A tyrosine on one of the target's helices marks this site, its ring offering a face for nonpolar packing and a hydroxyl for hydrogen bonding. Around it, valines, methionines and prolines form a largely hydrophobic surface, bordered by arginines. The target is a methylated-DNA-[protein]-cysteine S-methyltransferase DNA binding domain-containing protein from Hyphomicrobiales, and its partner is a helical minibinder of 75 residues. Every structure and outcome here is computed, and none comes from experiment.

Target sequence: MKSWTDRLNTPGVNGIRATPRTMGDVVEGQPMLVPTPRQVDDFIRTIPTGQSLSVRELRSGLARRHGADVTCPVTIGYHLRTVAEAANEDIERGMAIADVTPFWRVLDGKTPTTGRLSFGAAFVREQREREGLEP

Starting binder: NEEEEEIQKIIESAKFFYSLYEEIQSQELYEKFEKVAKKMPPKEAEELLDDFLEALEDFDEDELDEFIEELEELI

The two are predicted to dock like this:
Amino acid sequence: MKSWTDRLNTPGVNGIRATPRTMGDVVEGQPMLVPTPRQVDDFIRTIPTGQSLSVRELRSGLARRHGADVTCPVTIGYHLRTVAEAANEDIERGMAIADVTPFWRVLDGKTPTTGRLSFGAAFVREQREREGLEP
Amino acid sequence: NEEEEEIQKIIESAKFFYSLYEEIQSQELYEKFEKVAKKMPPKEAEELLDDFLEALEDFDEDELDEFIEELEELI
Repeated sequence: MKSWTDRLNTPGVNGIRATPRTMGDVVEGQPMLVPTPRQVDDFIRTIPTGQSLSVRELRSGLARRHGADVTCPVTIGYHLRTVAEAANEDIERGMAIADVTPFWRVLDGKTPTTGRLSFGAAFVREQREREGLEP
Repeated sequence: NEEEEEIQKIIESAKFFYSLYEEIQSQELYEKFEKVAKKMPPKEAEELLDDFLEALEDFDEDELDEFIEELEELI
């Protein structure tokens, strides 16, 4: 079974594809980024301490960075989980929290992904509170 | 016929998003989705698609297994 760190470093199916169907905030035919988990991780690392992005804002930033109109609204959740779980594996290996990907600047208590984290939602709440973000 | 075309588009959307996940090797989920969706009016099939995509979004093997079991009951 692949570790989350291995999943983070496996690109999978990715690239810019035509949006297949109008749904939510995406429209059929728009150039849609299907990101790699590494692309999501790299973007989150650019968020400064004390700032946050909603998932929608993250998707908008990813699309802009990679030359698409939108980012896939489905795979983004899986990639967010992959990033957060891989960061937890880094912490378990002894990496300082200041050096891990700051996934709590996107995930909050209301994000469904937060409820699925193997290490619990309390970590996200605690880090957000330390940075003055809403939990 | 227009309903059949709408259903087919829903099924193709499911296939598109399913295919983005290398970690999901089972054709069972997609095949069962297709069977159930073909029996429904388009509005109900669209709701089923929403449930399918939600199960994919945060990928949880237990939730996916529960979704498969629900599909089996509807076949």

That tyrosine is the target's Y78. At the start, the binder's Y21 and F59 lie against it, and the binder's E23 hydrogen bonds to it. From the first helix, F16 covers the target's R17, P20 and M32, F17 covers P20, M23, C72 and V74, and L20 meets V13, V34 and T75. At the edges, the binder's E46 forms a salt bridge with the target's R21, while D58 and E63 pair with the target's R116. All mutations are in the binder, and each candidate is compared with the parent, the best design up to that point.

## Candidate 1: positions 6 and 57

With E to Y at position 6 and E to L at position 57, predicted affinity is lower. Position 6 makes no lasting contact in either form. In the third helix, E57 only grazes the target, whereas L57 settles on its nonpolar M23, P73 and V74. The binder also shifts, gaining some contacts but losing the hydrogen bond from its Y21 to the backbone of the target's V74, along with some packing by F17 and L20. The local gain may not repay that rearrangement, and the parent stays.

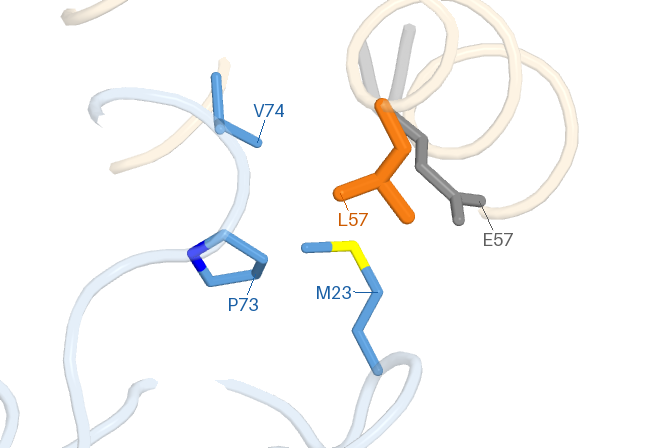
E to L at position 57 near the target's M23, P73 and V74, with the old binder laid onto the new pose, the old side chain gray, the new one orange and target residues blue. Here and below, any dashes link polar atoms that lie close in one sampled model; the text goes by what most predictions agree on, which may be fewer bonds.

## Candidate 2: positions 16, 21 and 22

Combining F to L at position 16, Y to L at position 21 and E to R at position 22 sends computed binding down sharply. No reliable pose emerges. The parent's rings at 16 and 21 cover the target around P20 and V74 respectively, and the smaller leucines may fill these surfaces poorly. The change of charge at 22 cannot be judged separately.

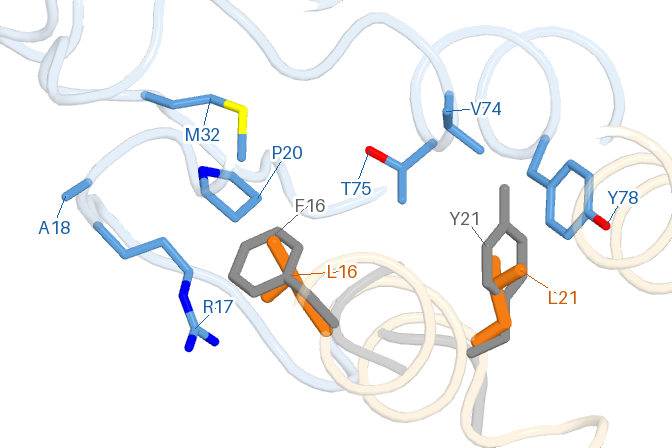
Y to L at position 21 and F to L at position 16, with the target's R17, P20, M32, V74, T75 and Y78.

## Candidate 3: positions 13 and 20

S to Y at position 13, together with L to M at position 20, gives much lower predicted affinity. The binder's small S13 rests on the target's R21, and L20 on V13, V34 and T75. Crowding by a ring or a longer chain is plausible, but the candidate's placement is too uncertain to show it.

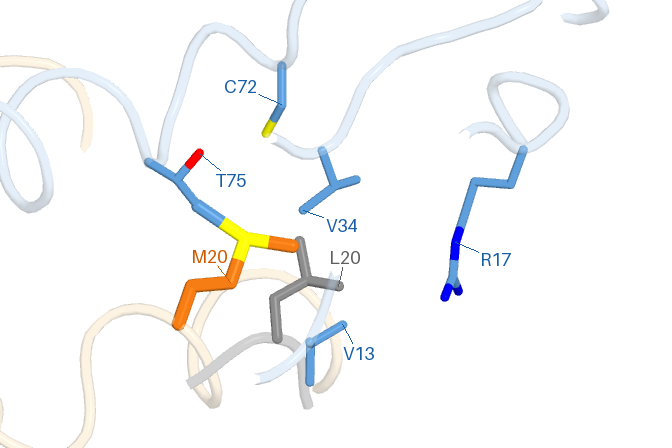
L to M at position 20, with the target's V13, R17, V34, C72 and T75.

## Candidate 4: positions 13 and 58

Computed binding goes down steeply with S to M at position 13 and D to T at position 58. Methionine puts a long chain beside the target's R21, and threonine cannot keep the aspartate's salt bridge to the target's R116. Without a dependable model of the complex, neither can be singled out.

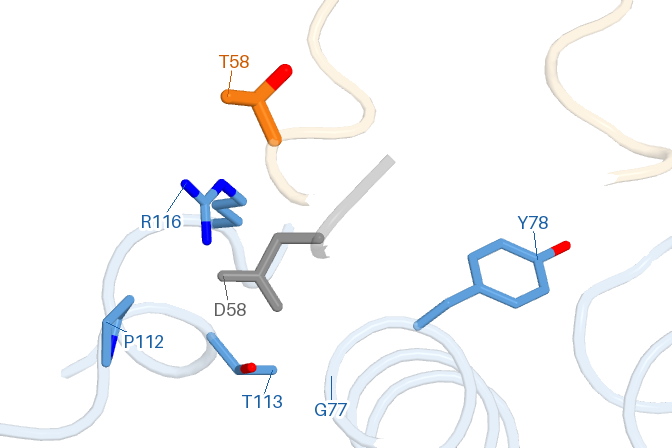
D to T at position 58, with the target's G77, Y78 and R116.

## Candidate 5: positions 22 and 23

This candidate carries E to Q at position 22 and E to K at position 23, and its predicted affinity is far lower. In the parent's loop, E22 brushes the target's T10, G12 and V13, and E23 hydrogen bonds to Y78. The new pose is unresolved. Lysine cannot accept a hydrogen bond as glutamate does, and its charge may be unwelcome near the target's R7.

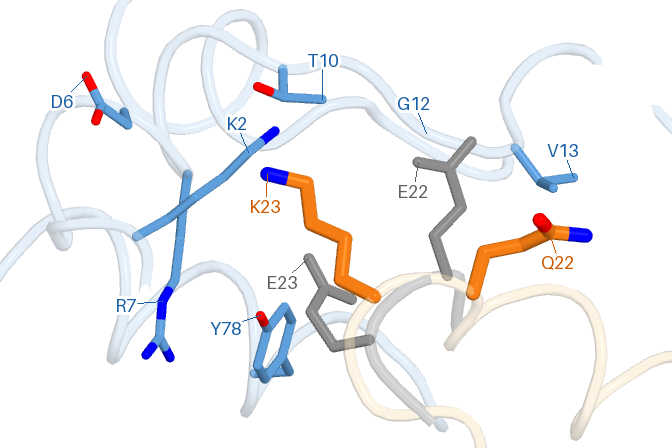
E to K at position 23 and E to Q at position 22, with the target's R7, T10, G12, V13 and Y78.

## Candidate 6: positions 21 and 58

Y to F at position 21 and D to K at position 58 make computed binding go up. The binder's F21 still covers the target's V74, T75 and Y78, though the hydroxyl's hydrogen bond is gone. K58 lies against the target's R116, which loses its salt bridges to both 58 and the binder's E63. These polar links appear dispensable, perhaps because water competes for such groups, although their loss does not explain the gain. Both mutations pass into the new parent.

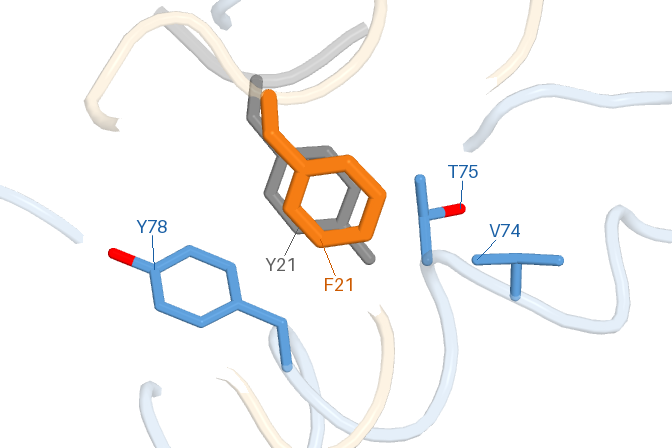
Y to F at position 21, with the target's V74, T75 and Y78.

## Candidate 7: positions 23, 57 and 60

Predicted affinity is lower after E to D at position 23, E to D at position 57 and D to N at position 60. The binder's E23, now only skimming the target's Y78, gives way to an aspartate that hydrogen bonds to it and pairs with the target's R7. The shorter D57 loosens its predecessor's contact with the target's G77, and position 60 stays unengaged. New polar bonds are not enough to carry this combination.

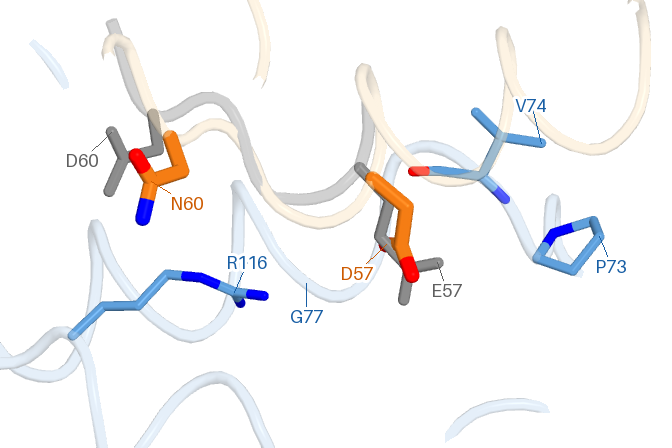
E to D at position 57 and D to N at position 60, with the target's P73, V74, G77 and R116.

## Candidate 8: positions 16 and 23

With F to V at position 16 and E to D at position 23, computed binding goes down. The phenylalanine spans the target's R17, P20 and M32, but valine reaches only P20. This time D23 finds no stable partner, so its earlier bonds seem to depend on context. The reduced coverage at 16 is a likely cost, though it is not tested alone.

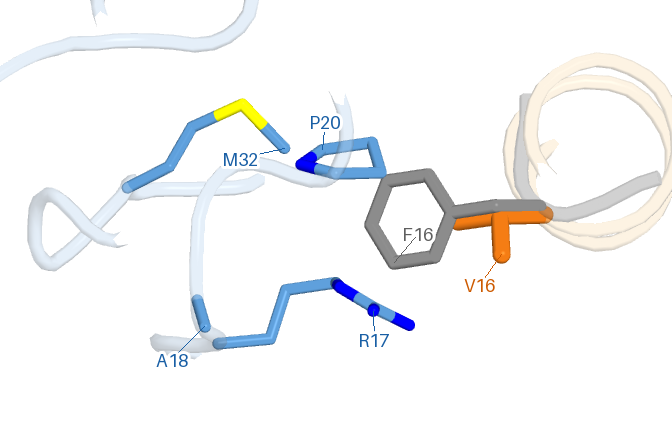
F to V at position 16, with the target's R17, A18, P20 and M32.

## Candidate 9: positions 22 and 49

E to R at position 22 and L to Q at position 49 leave predicted affinity essentially unchanged. The binder's R22 keeps contact with the target's V13 but lets go of G12. Q49 hydrogen bonds to the target's R21, which the leucine only grazes, and the binder's I10 also comes against R21. The changes may be minor or may cancel, and the parent is retained.

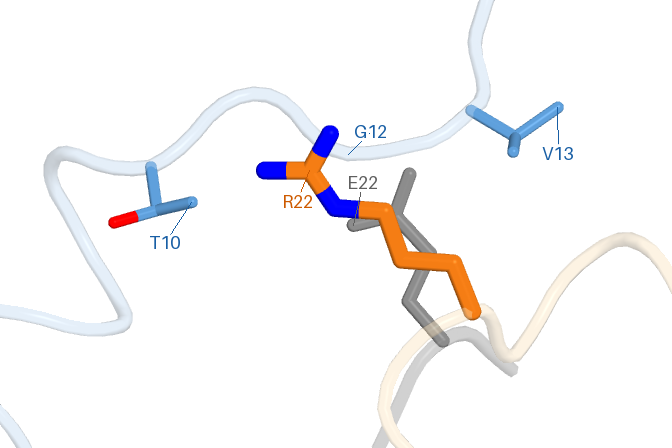
E to R at position 22, with the target's T10, G12 and V13.

## Candidate 10: positions 22 and 57

When E to R at position 22 is paired with E to L at position 57, computed binding goes down a long way. The parent's glutamates touch the target's G12 and V13, and G77, respectively, but the candidate has no trustworthy pose. Since R22 is tolerated in candidate 9 and L57 also features in candidate 1, suspicion falls on the leucine or on the pairing.

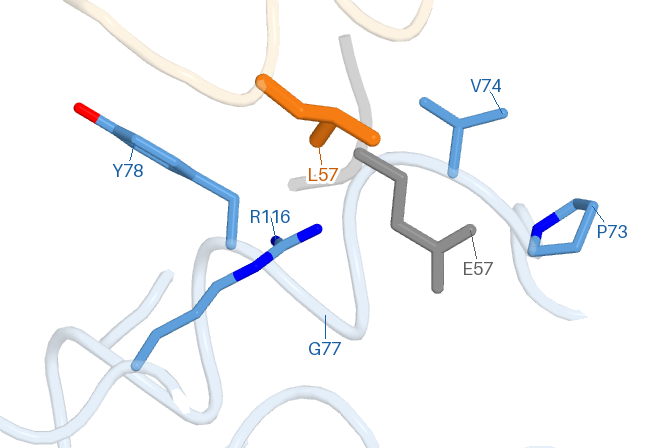
E to L at position 57, with the target's P73, V74, G77, Y78 and R116.

## Candidate 11: positions 13 and 42

Predicted affinity is higher with S to I at position 13 and P to A at position 42. Like serine, isoleucine leans on the target's R21, but it offers more nonpolar surface to the arginine's hydrocarbon stem. The binder's D50 gains a salt bridge to R21 and its E23 closes on Y78, while L53 leaves the target's V74. Position 42 makes no persistent contact, though alanine could affect the third helix itself. Both mutations are kept and share the credit.

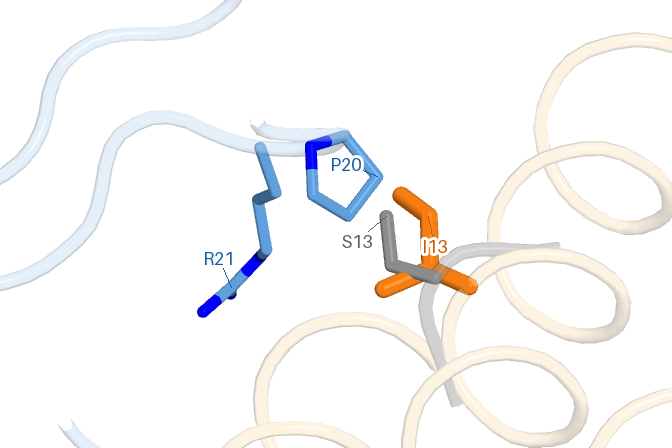
S to I at position 13, with the target's P20 and R21.

## Candidate 12: positions 56 and 59

L to F at position 56 and F to H at position 59 bring much lower predicted affinity. The larger F56 still only skims the target's V74. H59 keeps the contact with the target's Y78, adds G77 and makes a backbone hydrogen bond to R116, while the binder's I24 also reaches Y78. These contacts do not explain the drop; a polar ring at 59 or extra bulk at 56 may be responsible.

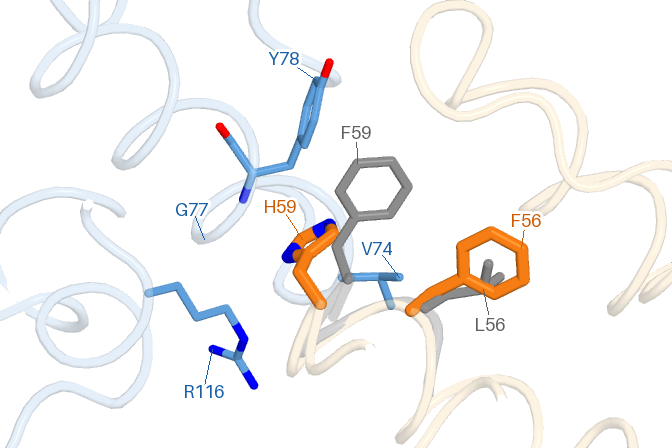
F to H at position 59 and L to F at position 56, with the target's V74, G77, Y78 and R116.

## Candidate 13: positions 49 and 57

Computed binding goes down markedly on changing L to V at position 49 and E to H at position 57. Valine loses the leucine's contact with the target's R21. H57 exchanges packing on the target's V74 for a hydrogen bond to its backbone, and the binder's E23 comes away from Y78. The new bond seems a poor return for the lost packing, and valine is also less favorable in a helix.

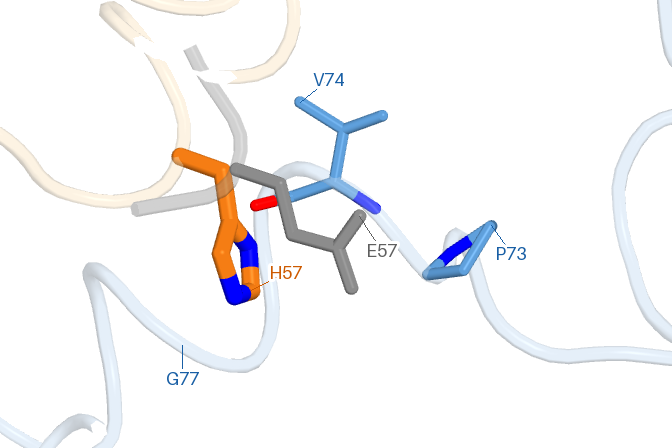
E to H at position 57, with the target's P73, V74 and G77.

## Candidate 14: positions 57 and 59

With E to M at position 57 and F to M at position 59, computed binding goes up. The partners are unchanged: 57 rests on the target's V74, and 59 on its Y78. Methionine removes a charge beside the valine and, being unbranched, may adapt where leucine or histidine cannot. At 59, its sulfur-containing chain suits an aromatic face. These explanations are inferences about a pair, and both mutations join the parent.

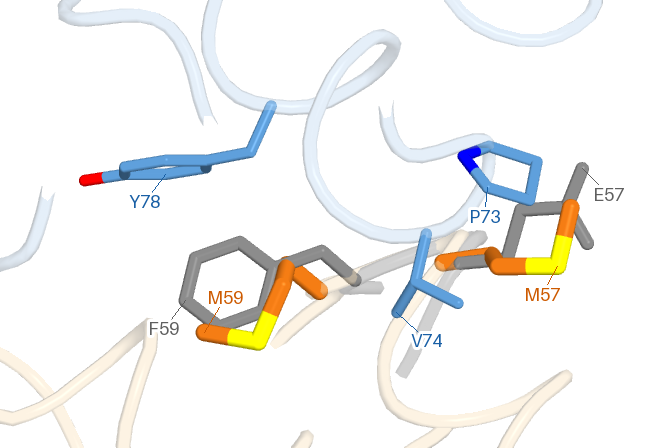
E to M at position 57 and F to M at position 59, with the target's P73, V74 and Y78.

## Candidate 15: positions 16 and 17

F to Y at position 16 and F to V at position 17 make predicted affinity far lower. The parent's neighboring rings share the target's P20, with F17 extending over M23, C72 and V74. The candidate cannot be placed with confidence. Valine probably leaves much of that patch uncovered, and a hydroxyl at 16 may add a penalty.

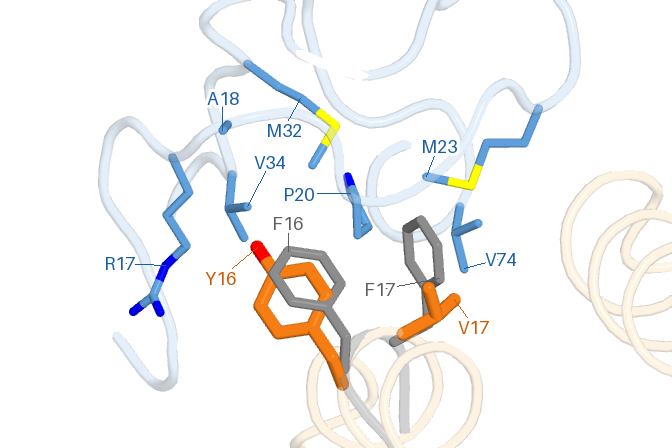
F to Y at position 16 and F to V at position 17, with the target's R17, P20, M23, M32 and V74.

## Candidate 16: positions 13, 56 and 59

After I to Y at position 13, L to D at position 56 and M to L at position 59, computed binding goes down heavily. The pose is again uncertain. As in candidate 3, tyrosine may be too large beside the target's R21. Aspartate also brings a charge near the target's V74, and leucine changes the shape offered to Y78, so the cause remains open.

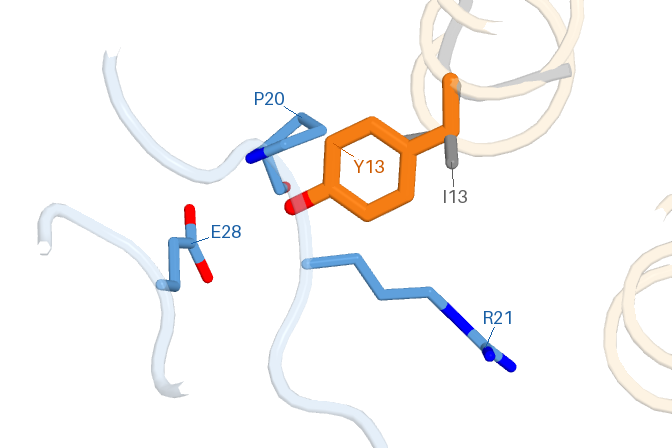
I to Y at position 13, with the variant laid onto the parent's pose beside the target's P20, R21 and E28.

## Candidate 17: positions 22 and 24

E to A at position 22 with I to T at position 24 gives lower predicted affinity. Alanine loses the glutamate's contact with the target's V13. At the start of the second helix, T24 still touches the target's Y78, but presents less nonpolar surface than isoleucine. Either change could contribute.

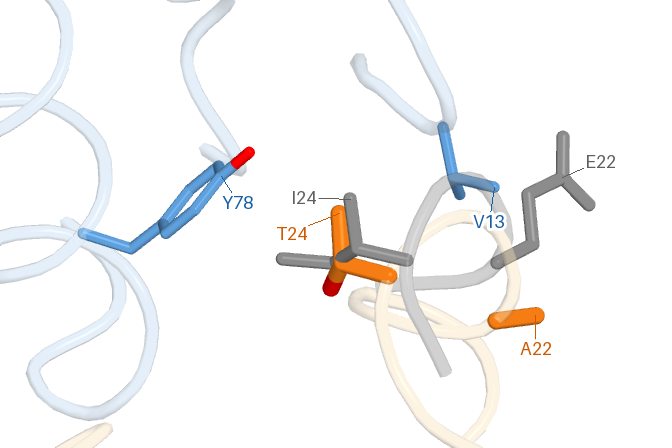
I to T at position 24 and E to A at position 22, with the target's V13 and Y78.

## Candidate 18: positions 1, 20 and 22

Predicted affinity is higher with N to S at position 1, L to G at position 20 and E to G at position 22. Position 1 has no regular contact before or after. The glycines only brush the target, giving up the leucine's packing on V13, V34 and T75 and the glutamate's on V13. However, the binder's S19 now rests on V13 and forms a hydrogen bond with it, backbone to backbone, while F16 extends to the target's V34. Removing side chains may let the main chains approach, with a flexibility that alanine at 22 lacks. All three mutations are carried forward.

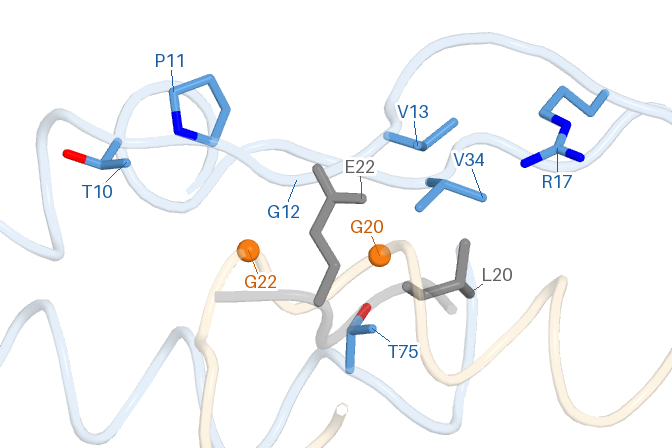
L to G at position 20 and E to G at position 22, with the target's T10, P11, G12, V13, V34 and T75.

## Candidate 19: positions 19 and 35

S to A at position 19 and K to A at position 35 leave computed binding about level. A19 preserves both the packing and the main-chain hydrogen bond with the target's V13, which suggests that the serine hydroxyl is unnecessary. Position 35 does not engage the target in either form. The parent stands.

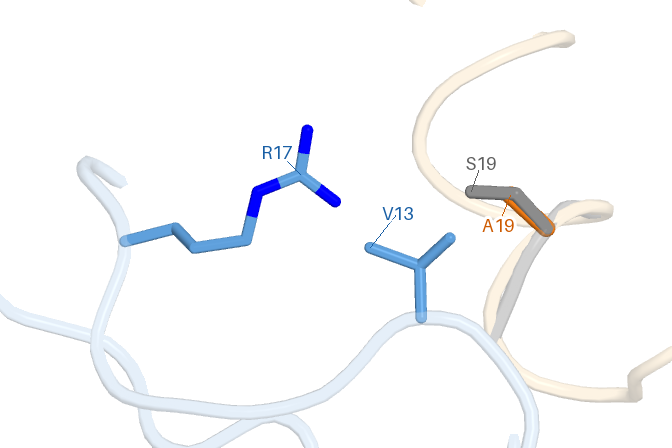
S to A at position 19, with the target's V13 and R17.

## The resulting design

The best design is candidate 18, which accumulates the mutations of candidates 6, 11, 14 and 18. Its predicted affinity is far higher than that of the starting binder, and its interface is modelled with confidence.

Final binder: SEEEEEIQKIIEIAKFFYSGFGEIQSQELYEKFEKVAKKMPAKEAEELLDDFLEALMKMDEDELDEFIEELEELI

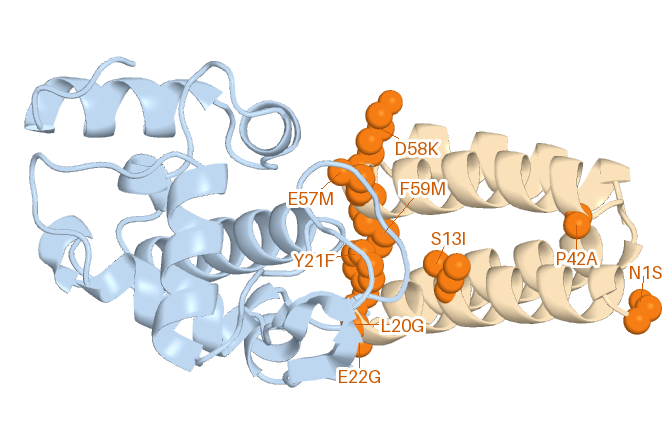
The whole final complex, with the target pale blue, the binder pale orange and the side chains that differ from the start as orange spheres.

The predictions favor an aromatic center, with phenylalanines at binder positions 16, 17 and 21 covering the target from P20 and M32 across to V74 and Y78. Flexible methionines at 57 and 59 suit the target's V74 and Y78, supported by leucines at 53 and 56 against M23 and V74, and by glutamate at 23 against Y78.

At the target's R21, the favored arrangement is a compact, nonpolar isoleucine at binder position 13, with acidic partners at 46 and 50. The target's R116 appears to need no acidic partner, and accepts packing and a backbone hydrogen bond from the binder's K58. Near the target's V13, the models favor glycines at 20 and 22, with serine or alanine at 19 making the main-chain contact.

Because the mutations come in groups, the cautions are provisional. The predictions disfavor smaller aliphatic residues in place of the central rings, tyrosine or methionine at 13, lysine or aspartate at 23, leucine, aspartate or histidine at 57, and histidine or leucine at 59. Overall, they favor close nonpolar fit and room for the backbone over added side-chain hydrogen bonds.